Engineer: The target is a TonB family protein from Gammaproteobacteria, and the site lies mostly on its loops. The binder is a 70-residue minibinder.

Target sequence: MIEFLLAANLVTYLNNPKYEVESCSVTPFELVTVTDPMWPTDTFELEGEVNLRAYVDSAGTVISSDIVTSTPLRIFDRAAKRALAKWKFNKSEANERCFNVKFKFELSD

Starting binder: NNEDDTIAELKNKIAILQGKISRLTALITKLIEDGKGTPDNPEFVYLLETLERVVKQYKIVVGRLKAKQQ

Folding the sequences together gives this model.
Amino acid sequence: MIEFLLAANLVTYLNNPKYEVESCSVTPFELVTVTDPMWPTDTFELEGEVNLRAYVDSAGTVISSDIVTSTPLRIFDRAAKRALAKWKFNKSEANERCFNVKFKFELSD
Amino acid sequence: NNEDDTIAELKNKIAILQGKISRLTALITKLIEDGKGTPDNPEFVYLLETLERVVKQYKIVVGRLKAKQQ
């Protein structure tokens, strides 16, 4: 019962449309820690999207990331990179794994 | 769309939008105090139009919160 409730909550959390994650090589993975981006205080934009490529070590730590695309340009980039830097993935024997990560910044309908 | 936002998420969005409204209002007030709050000033027009868009979204999110609390 407790495991079912935790699994149900995890599925709801992973289905949150504020981010999307997929492995570059279509391999299984699990997210251990996810941090939401902080909304930039120096912009009046009401929405945005940042696509990043993250590189993750065998311990599950994000060691670097690259901005692939962002709209509007540069506005949400830092917030997205800072949030992603705090993420943790499952441990793996692979020395380096690659993930495509999308953050959605939405205040408008 | 964000129709599945929780009450906590809606409150967070409202706080962010309130901050933007406050900052926009302060910038507009400064322009008026400086004698630049006129329709021929592109910055003044931009800030007013931006404030209108932010206030519209604020009203939408507040309405969504009220609907979830009933």
């Amino acid at each position: 019962m407790i495991e079912f409730l935790l699994a149900a909550n995890l599925v709801t959390y992973l289905n949150n449309p504020k981010y999307e994650v997929e492995s570059c090589s279509v391999t299984p993975f699990e997210l251990v820690t996810v941090t939401d981006p902080m909304w930039p205080t120096d912009t009046f934009e009401l929405e945005g999207e940042v696509n990043l490529r993250a590189y993750v070590d065998s311990a599950g730590t994000v060691i670097s990331s690259d901005i692939v695309t962002s709209t509007p340009l540069r506005i949400f980039d830092r917030a997205a990179k800072r949030a992603l830097a705090k993420w943790k993935f499952n441990k793996s024997e692979a020395n380096e794994r690659c993930f495509n990560v999308k953050f959605k910044f939405e205040l408008s309908d | 769309n964000n129709e599945d936002d929780t009450i906590a998420e809606l409150k967070n969005k409202i706080a962010i939008l309130q901050g933007k409204i406050s900052r926009l209002t302060a910038l507009i007030t400064k322009l008026i105090e400086d004698g630049k709050g006129t329709p021929d000033n592109p910055e003044f027009v931009y800030l007013l139009e931006t404030l209108e868009r932010v206030v519209k979204q604020y009203k939408i999110v507040v309405g969504r919160l009220k609907a979830k609390q009933q």

How do they meet?

Analyst: Every structure and binding effect here is a model's prediction, with no assay behind it. On binder helix 1, Lys13, Ile16, Leu17 and Lys20 cover target Trp39 and Leu107, while Lys20, Arg23, Leu24 and Leu27 gather around target Phe44. From helix 2, Thr50 also meets Phe44, and Gln57 and Arg64 hold the target's C-terminal end.

Engineer: Binder Leu24 rests against target Phe44, which binder Tyr46 only grazes. Does L24F with Y46R weaken binding?

Analyst: Yes, the prediction is much weaker. No reliable binding arrangement emerges, so there are no new contacts to interpret, and neither substitution can be singled out.

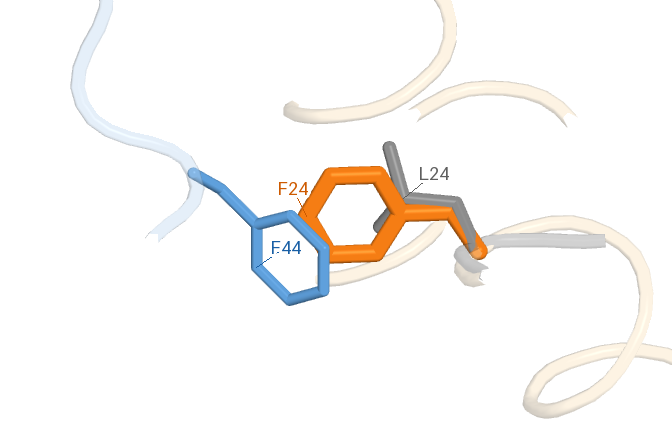
L24F overlaid on the earlier pose beside target Phe44, with the old side chain gray, the new one orange and the target blue. Throughout, dashed lines are the polar contacts of just the one model drawn; only those that persist from model to model count as bonds in the text.

Engineer: Asn1, in the binder's opening loop, has no lasting target contact. Is binding lower or higher after N1S?

Analyst: Neither; it is predicted to be essentially the same. Serine finds no steady partner either, and the starting design remains the baseline.

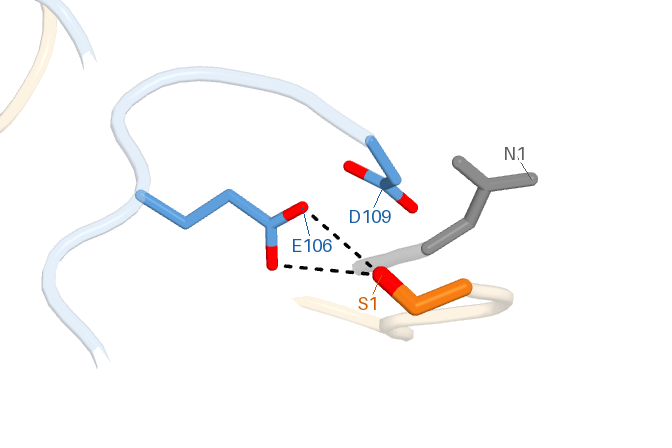
N1S with target Glu106 and Asp109.

Engineer: Binder Asn2 brushes target Lys18, Glu106 and Ser108, while Leu51 on helix 2 makes no steady contact. Predict the consequence of N2S with L51Y for target engagement.

Analyst: Probably stronger engagement, so both enter the baseline. Ser2 hydrogen-bonds to target Asp109 through its backbone and side chain, while Tyr51 stays out of the interface. A small hydroxyl suits a carboxylate partner, making Ser2 the plausible contributor, though the pairing prevents firm credit.

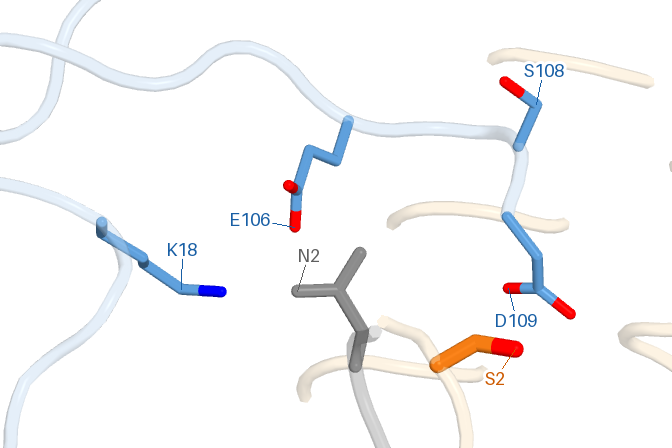
N2S with target Lys18, Glu106, Ser108 and Asp109.

Engineer: Binder Lys13 hydrogen-bonds to the target's Glu106 backbone and lies against its Leu107; binder Val54 skims target Leu46. If built, would K13R with V54M beat the baseline?

Analyst: Probably not; it would fall far short. The binder has no convincing placement. Either larger side chain might disturb the fit.

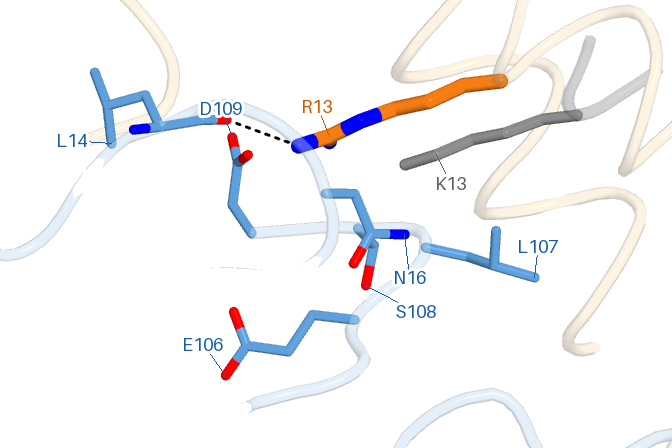
K13R with target residues including Glu106 and Leu107.

Engineer: Binder Ser2 holds target Asp109, and binder Leu24 meets target Phe44. With S2R and L24F, is binding tightened or loosened?

Analyst: Greatly loosened, by the look of the prediction, with no dependable pose. Both designs containing L24F fare badly, but losing the serine hydroxyl could also matter here.

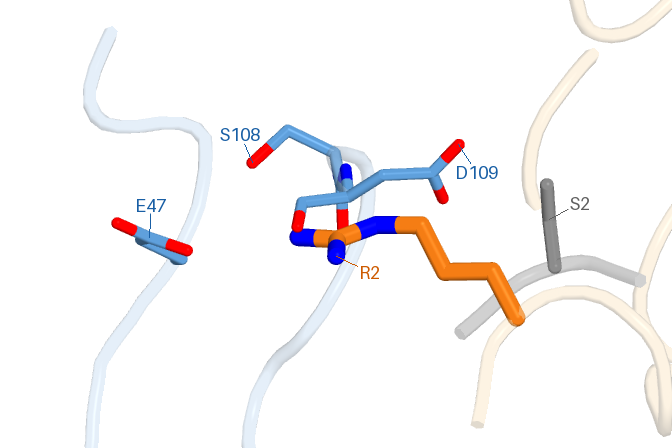
S2R overlaid on the earlier pose, with target Glu47, Ser108 and Asp109.

Engineer: In the current baseline, binder Asn1 lightly touches target Glu106 and Asp109. Does N1S help or hurt here?

Analyst: It is predicted to help, and it is kept. Ser1 only brushes those residues and target Lys18, but binder Gln57 gains a hydrogen bond to Asp109. Since N1S is neutral in the starting design, its benefit may depend on the neighbouring Ser2.

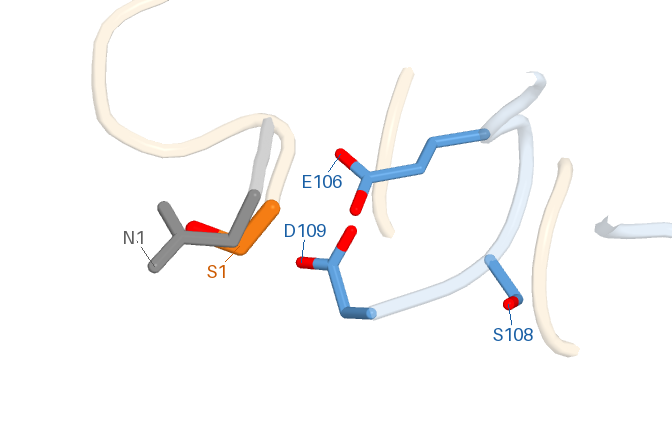
N1S with target Glu106, Ser108 and Asp109, the old binder overlaid on the new pose.

Engineer: Glu9 on binder helix 1 leans on target Asn16. Does E9R weaken binding?

Analyst: Yes, sharply, in the model. Arg9 still meets Asn16, but target Asp109 loses hydrogen bonds from the binder's Ser2 backbone and Gln57. Reversing the charge may shift this end of the binder.

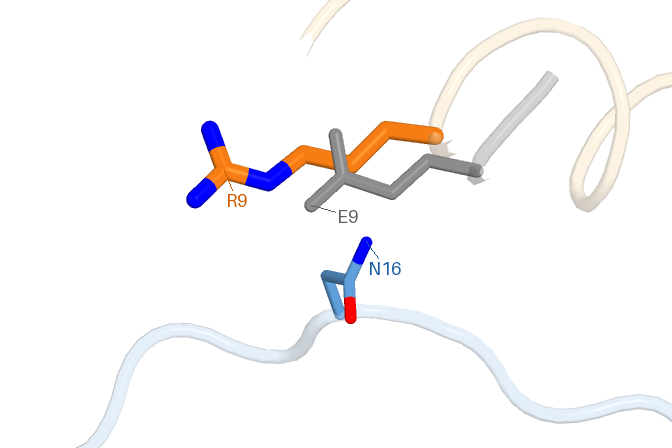
E9R beside target Asn16.

Engineer: Asn12 on the same helix has no steady partner. Is binding lower or higher after N12Q?

Analyst: Neither, as computed. The longer amide just reaches target Lys18, apparently too lightly to matter, and the baseline keeps Asn12.

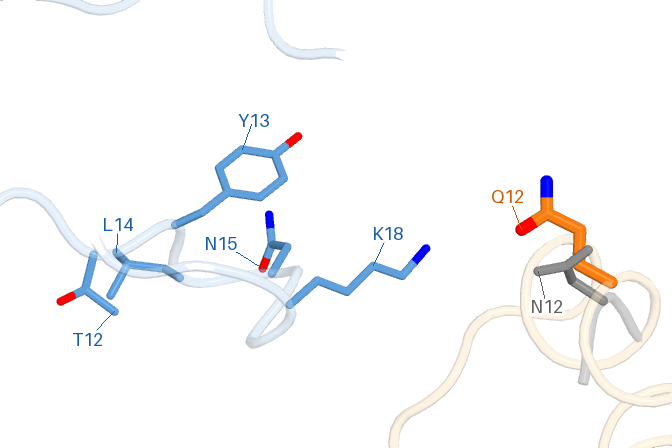
N12Q with target Thr12, Tyr13, Leu14, Asn15 and Lys18.

Engineer: Back to binder Lys13, which contacts target Glu106 and Leu107. Predict the consequence of K13V alone.

Analyst: Probably far weaker engagement. No trustworthy complex forms. Valine is short and lacks a side-chain donor, so it presumably cannot replace lysine's reach to the target backbone.

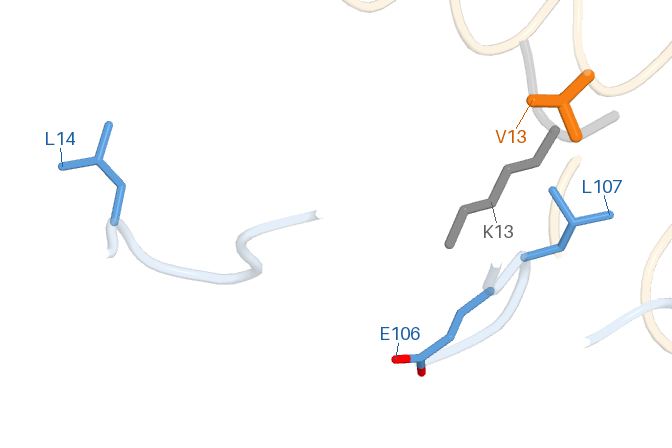
K13V with target Leu14, Glu106 and Leu107.

Engineer: Binder Lys20 lies against target Trp39 and hydrogen-bonds to the target's Thr43 backbone. Would a K20M design beat the baseline?

Analyst: Most likely, yes, by a wide margin. Met20 nestles against target Trp39, Phe44 and Leu46, while binder Arg23 takes over the bond to Thr43. A flexible nonpolar chain seems to suit this hydrophobic patch, and the backbone keeps a polar partner. K20M joins the baseline.

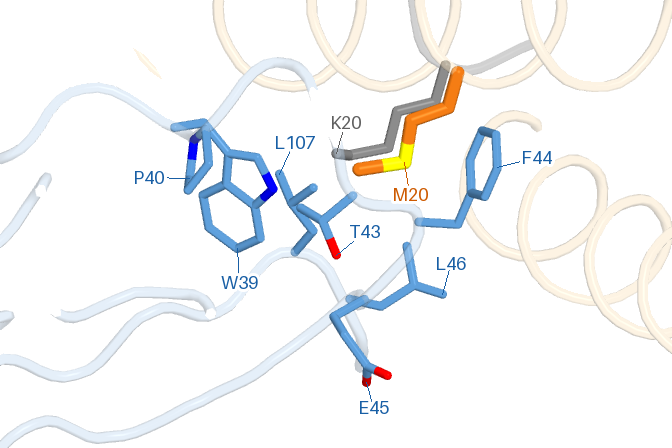
K20M with target residues including Trp39, Thr43, Phe44 and Leu46.

Engineer: Binder Glu9 now forms a salt bridge with target Lys18, and binder Leu17 sits against target Leu107. With E9K and L17F, is binding tightened or loosened?

Analyst: Much loosened, by prediction. Lys9 meets target Asn16 without the salt bridge, and Phe17 stays on Leu107. Despite added packing elsewhere, binder Ser2 releases target Asp109 and binder Gln57 loses its bond to the Leu107 backbone. As with E9R, positive charge may be unwelcome, though the new ring could contribute.

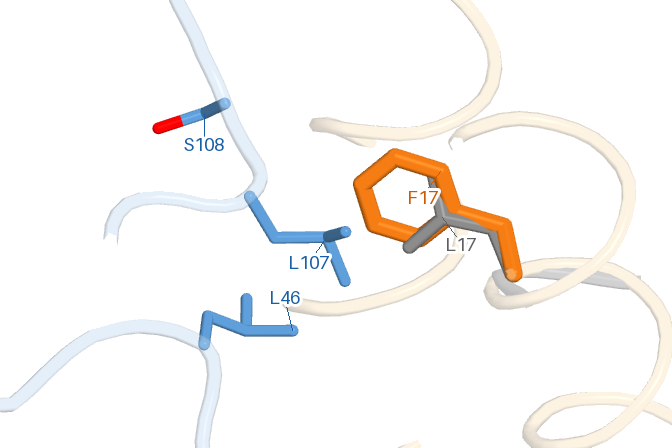
L17F with target Leu46, Leu107 and Ser108, the old binder overlaid on the new pose.

Engineer: Val54 on binder helix 2 only grazes target Phe44 and Leu46. Does V54F help or hurt?

Analyst: It is expected to hurt badly. The ring packs against both, but binder Met20 loses target Trp39 and Leu46, and binder Arg23 loses target Thr43. The added bulk appears to displace more valuable contacts.

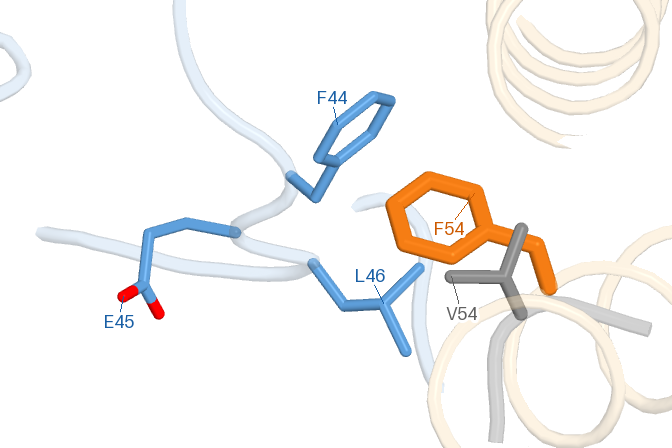
V54F with target Phe44, Glu45 and Leu46.

Engineer: Further along that helix, Val61 has no stable target contact. Does V61L weaken binding?

Analyst: No, predicted binding looks unaffected. Leu61 brushes target Leu107, and binder Gln57 drops a hydrogen bond to target Asp109, suggesting that this bond alone is not decisive. The baseline stands.

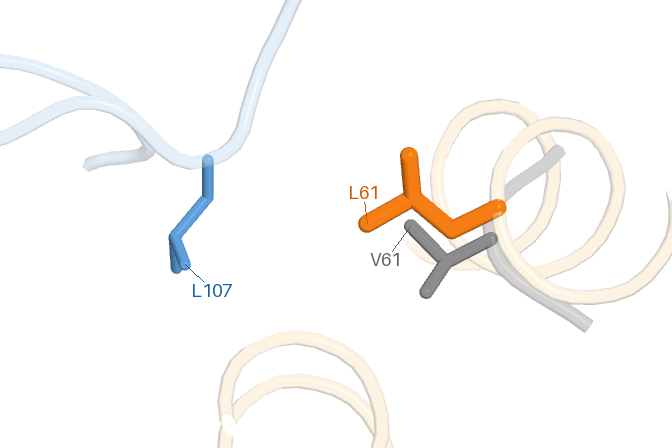
V61L near target Leu107.

Engineer: Binder Leu24 rests on target Phe44. Is binding lower or higher after L24Y alone?

Analyst: Far lower, in the prediction. Tyr24 still contacts Phe44, but binder Thr50 no longer does. Together with the L24F designs, this suggests that an aromatic ring here crowds the group around Phe44.

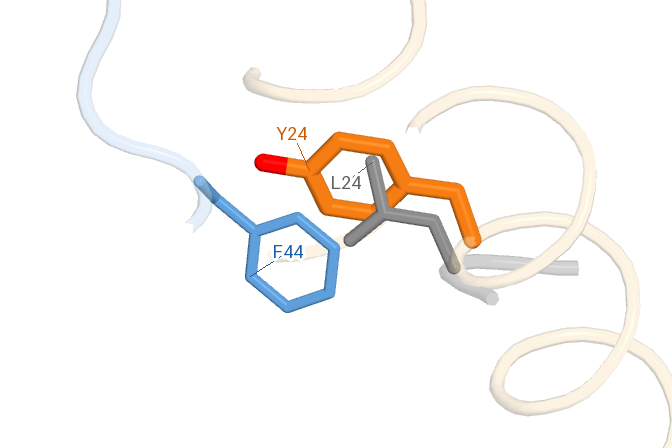
L24Y beside target Phe44.

Engineer: Binder Met20 covers target Trp39, Phe44 and Leu46, and binder Arg64 forms a salt bridge with target Asp109. Predict the consequence of M20K with R64H.

Analyst: Probably much weaker engagement. Lys20 keeps the aromatic contacts and reclaims target Thr43 from binder Arg23, but misses Leu46. His64, shorter and mostly neutral, scarcely reaches Asp109. Undoing K20M is likely costly in itself, so the share due to R64H is unclear.

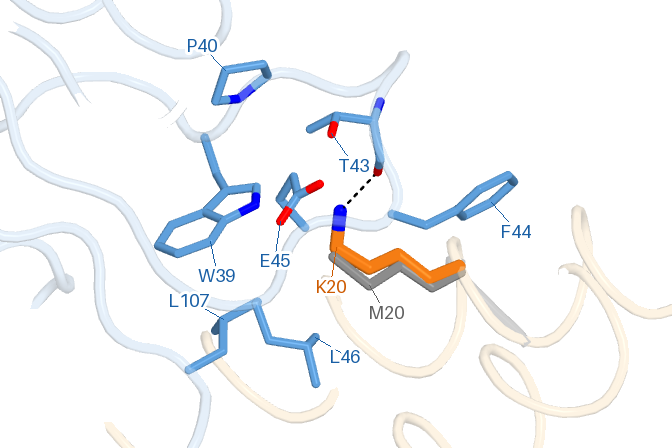
M20K with target residues including Trp39, Thr43, Phe44 and Leu46, the old binder overlaid on the new pose.

Engineer: Binder Arg23 bonds to the target backbone at Thr41 and Thr43 and lies against Phe44; binder Lys13 contacts target Glu106 and Leu107. If built, would K13R with R23K beat the baseline?

Analyst: Probably not; it would fall short. Arg13 keeps Leu107 but loses Glu106, and Lys23 keeps Thr41 and Phe44 but loses Thr43. Binder Ser2 and Gln57 also lose bonds to target Asp109. Both substitutions preserve charge, so donor geometry probably matters at one or both positions.

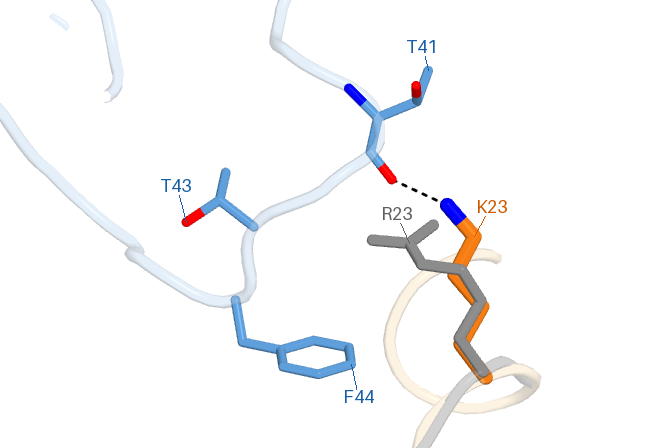
R23K with target Thr41, Thr43 and Phe44.

Engineer: Return to binder Met20, on target Trp39, Phe44 and Leu46. With M20W, is binding tightened or loosened?

Analyst: Loosened a great deal, as modelled. Trp20 keeps those partners and adds target Glu45 and Leu107, yet binder Arg23 loses target Thr43. A large rigid ring may touch more while fitting less well than methionine.

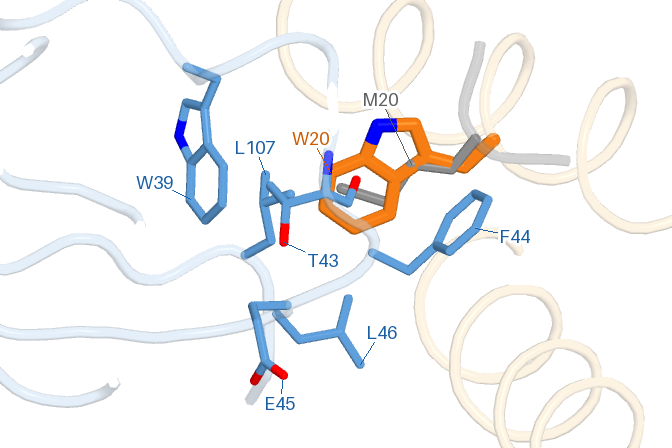
M20W with target Trp39, Thr43, Phe44, Glu45, Leu46 and Leu107.

Engineer: In the binder's opening loop, Ser1 skims target Asn16, Glu106 and Asp109, and Asp5 skims that same Asn16. Does S1V with D5E help or hurt?

Analyst: It hurts predicted binding. Neither new residue holds a contact. Binder Glu9 gains packing against Asn16, but binder Ser2 lets go of Asp109, and binder Gln57 loses its bond to that residue's backbone. Either loop position may help orient Ser2.

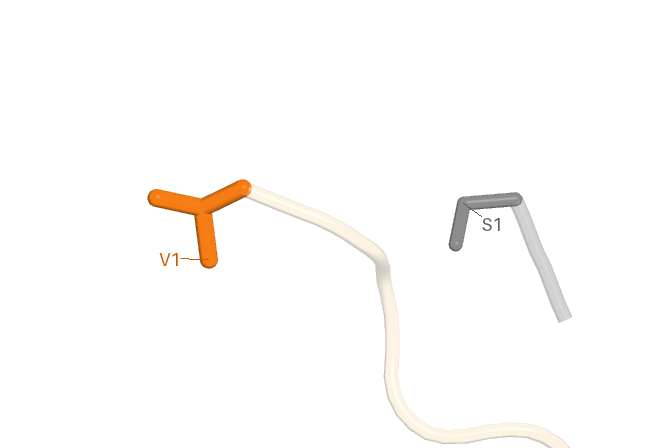
S1V, the old binder overlaid on the new pose, with no target residue close enough to draw.

Engineer: Binder Val54 lightly contacts target Phe44 and Leu46. Does V54R weaken binding?

Analyst: Yes, a large loss is predicted. Arg54 hydrogen-bonds to the Phe44 backbone and lies against Leu46, but binder Met20 loses Leu46 and binder Gln57 loses its hydrogen bonds to target Asp109. As with phenylalanine, a larger residue seems to compete with Met20.

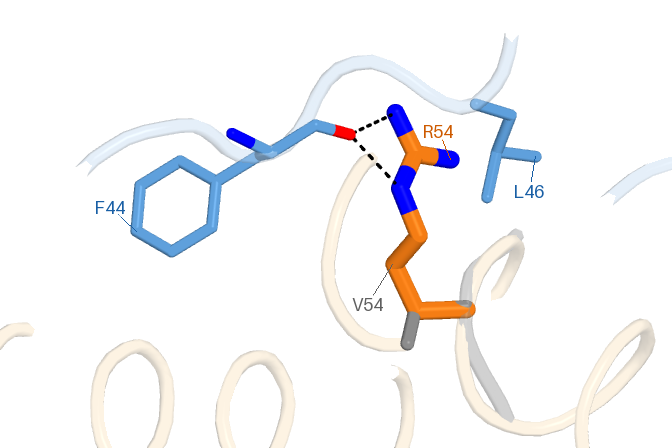
V54R with target Phe44 and Leu46, the old binder overlaid on the new pose.

Engineer: Which design is best overall?

Analyst: The one carrying N1S, N2S, K20M and L51Y. It is predicted to bind far better than the start, with a confidently modelled interface.

Final binder: SSEDDTIAELKNKIAILQGMISRLTALITKLIEDGKGTPDNPEFVYLLETYERVVKQYKIVVGRLKAKQQ

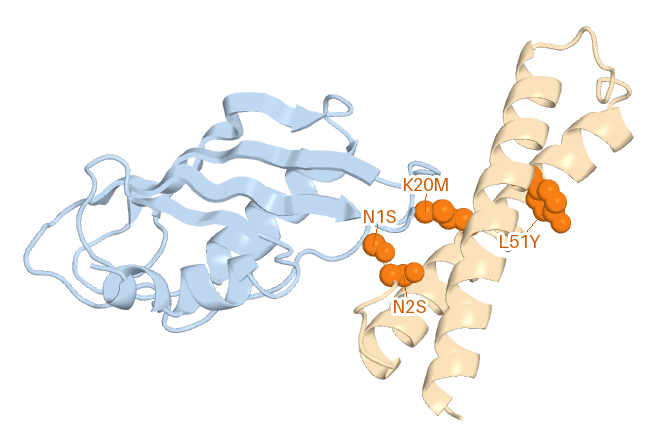
The final complex, with the target pale blue, the binder pale orange and side chains that differ from the start as orange spheres.

Engineer: What does this target want from a binder?

Analyst: The predictions favor moderately sized nonpolar side chains over target Trp39, Phe44, Leu46 and Leu107. Binder Met20 is the clearest case, supported by Ile16, Leu17, Leu24, Leu27 and Thr50, although positions 16, 27 and 50 are never varied.

Around that core, they favor well-placed donors to the target backbone: binder Lys13 to Glu106, binder Arg23 to Thr41 and Thr43, and binder Gln57 to Leu107 and Asp109. They also favor an acidic binder residue 9 near target Lys18, and serines at the binder's first two positions, with Ser2 joining Gln57 and Arg64 around target Asp109.

On the binder, they argue against aromatics at 24, lysine or tryptophan at 20, larger residues at 54, positive charge at 9 and replacing Lys13. A new contact seems worth having only when the surrounding packing and hydrogen-bond network survive it.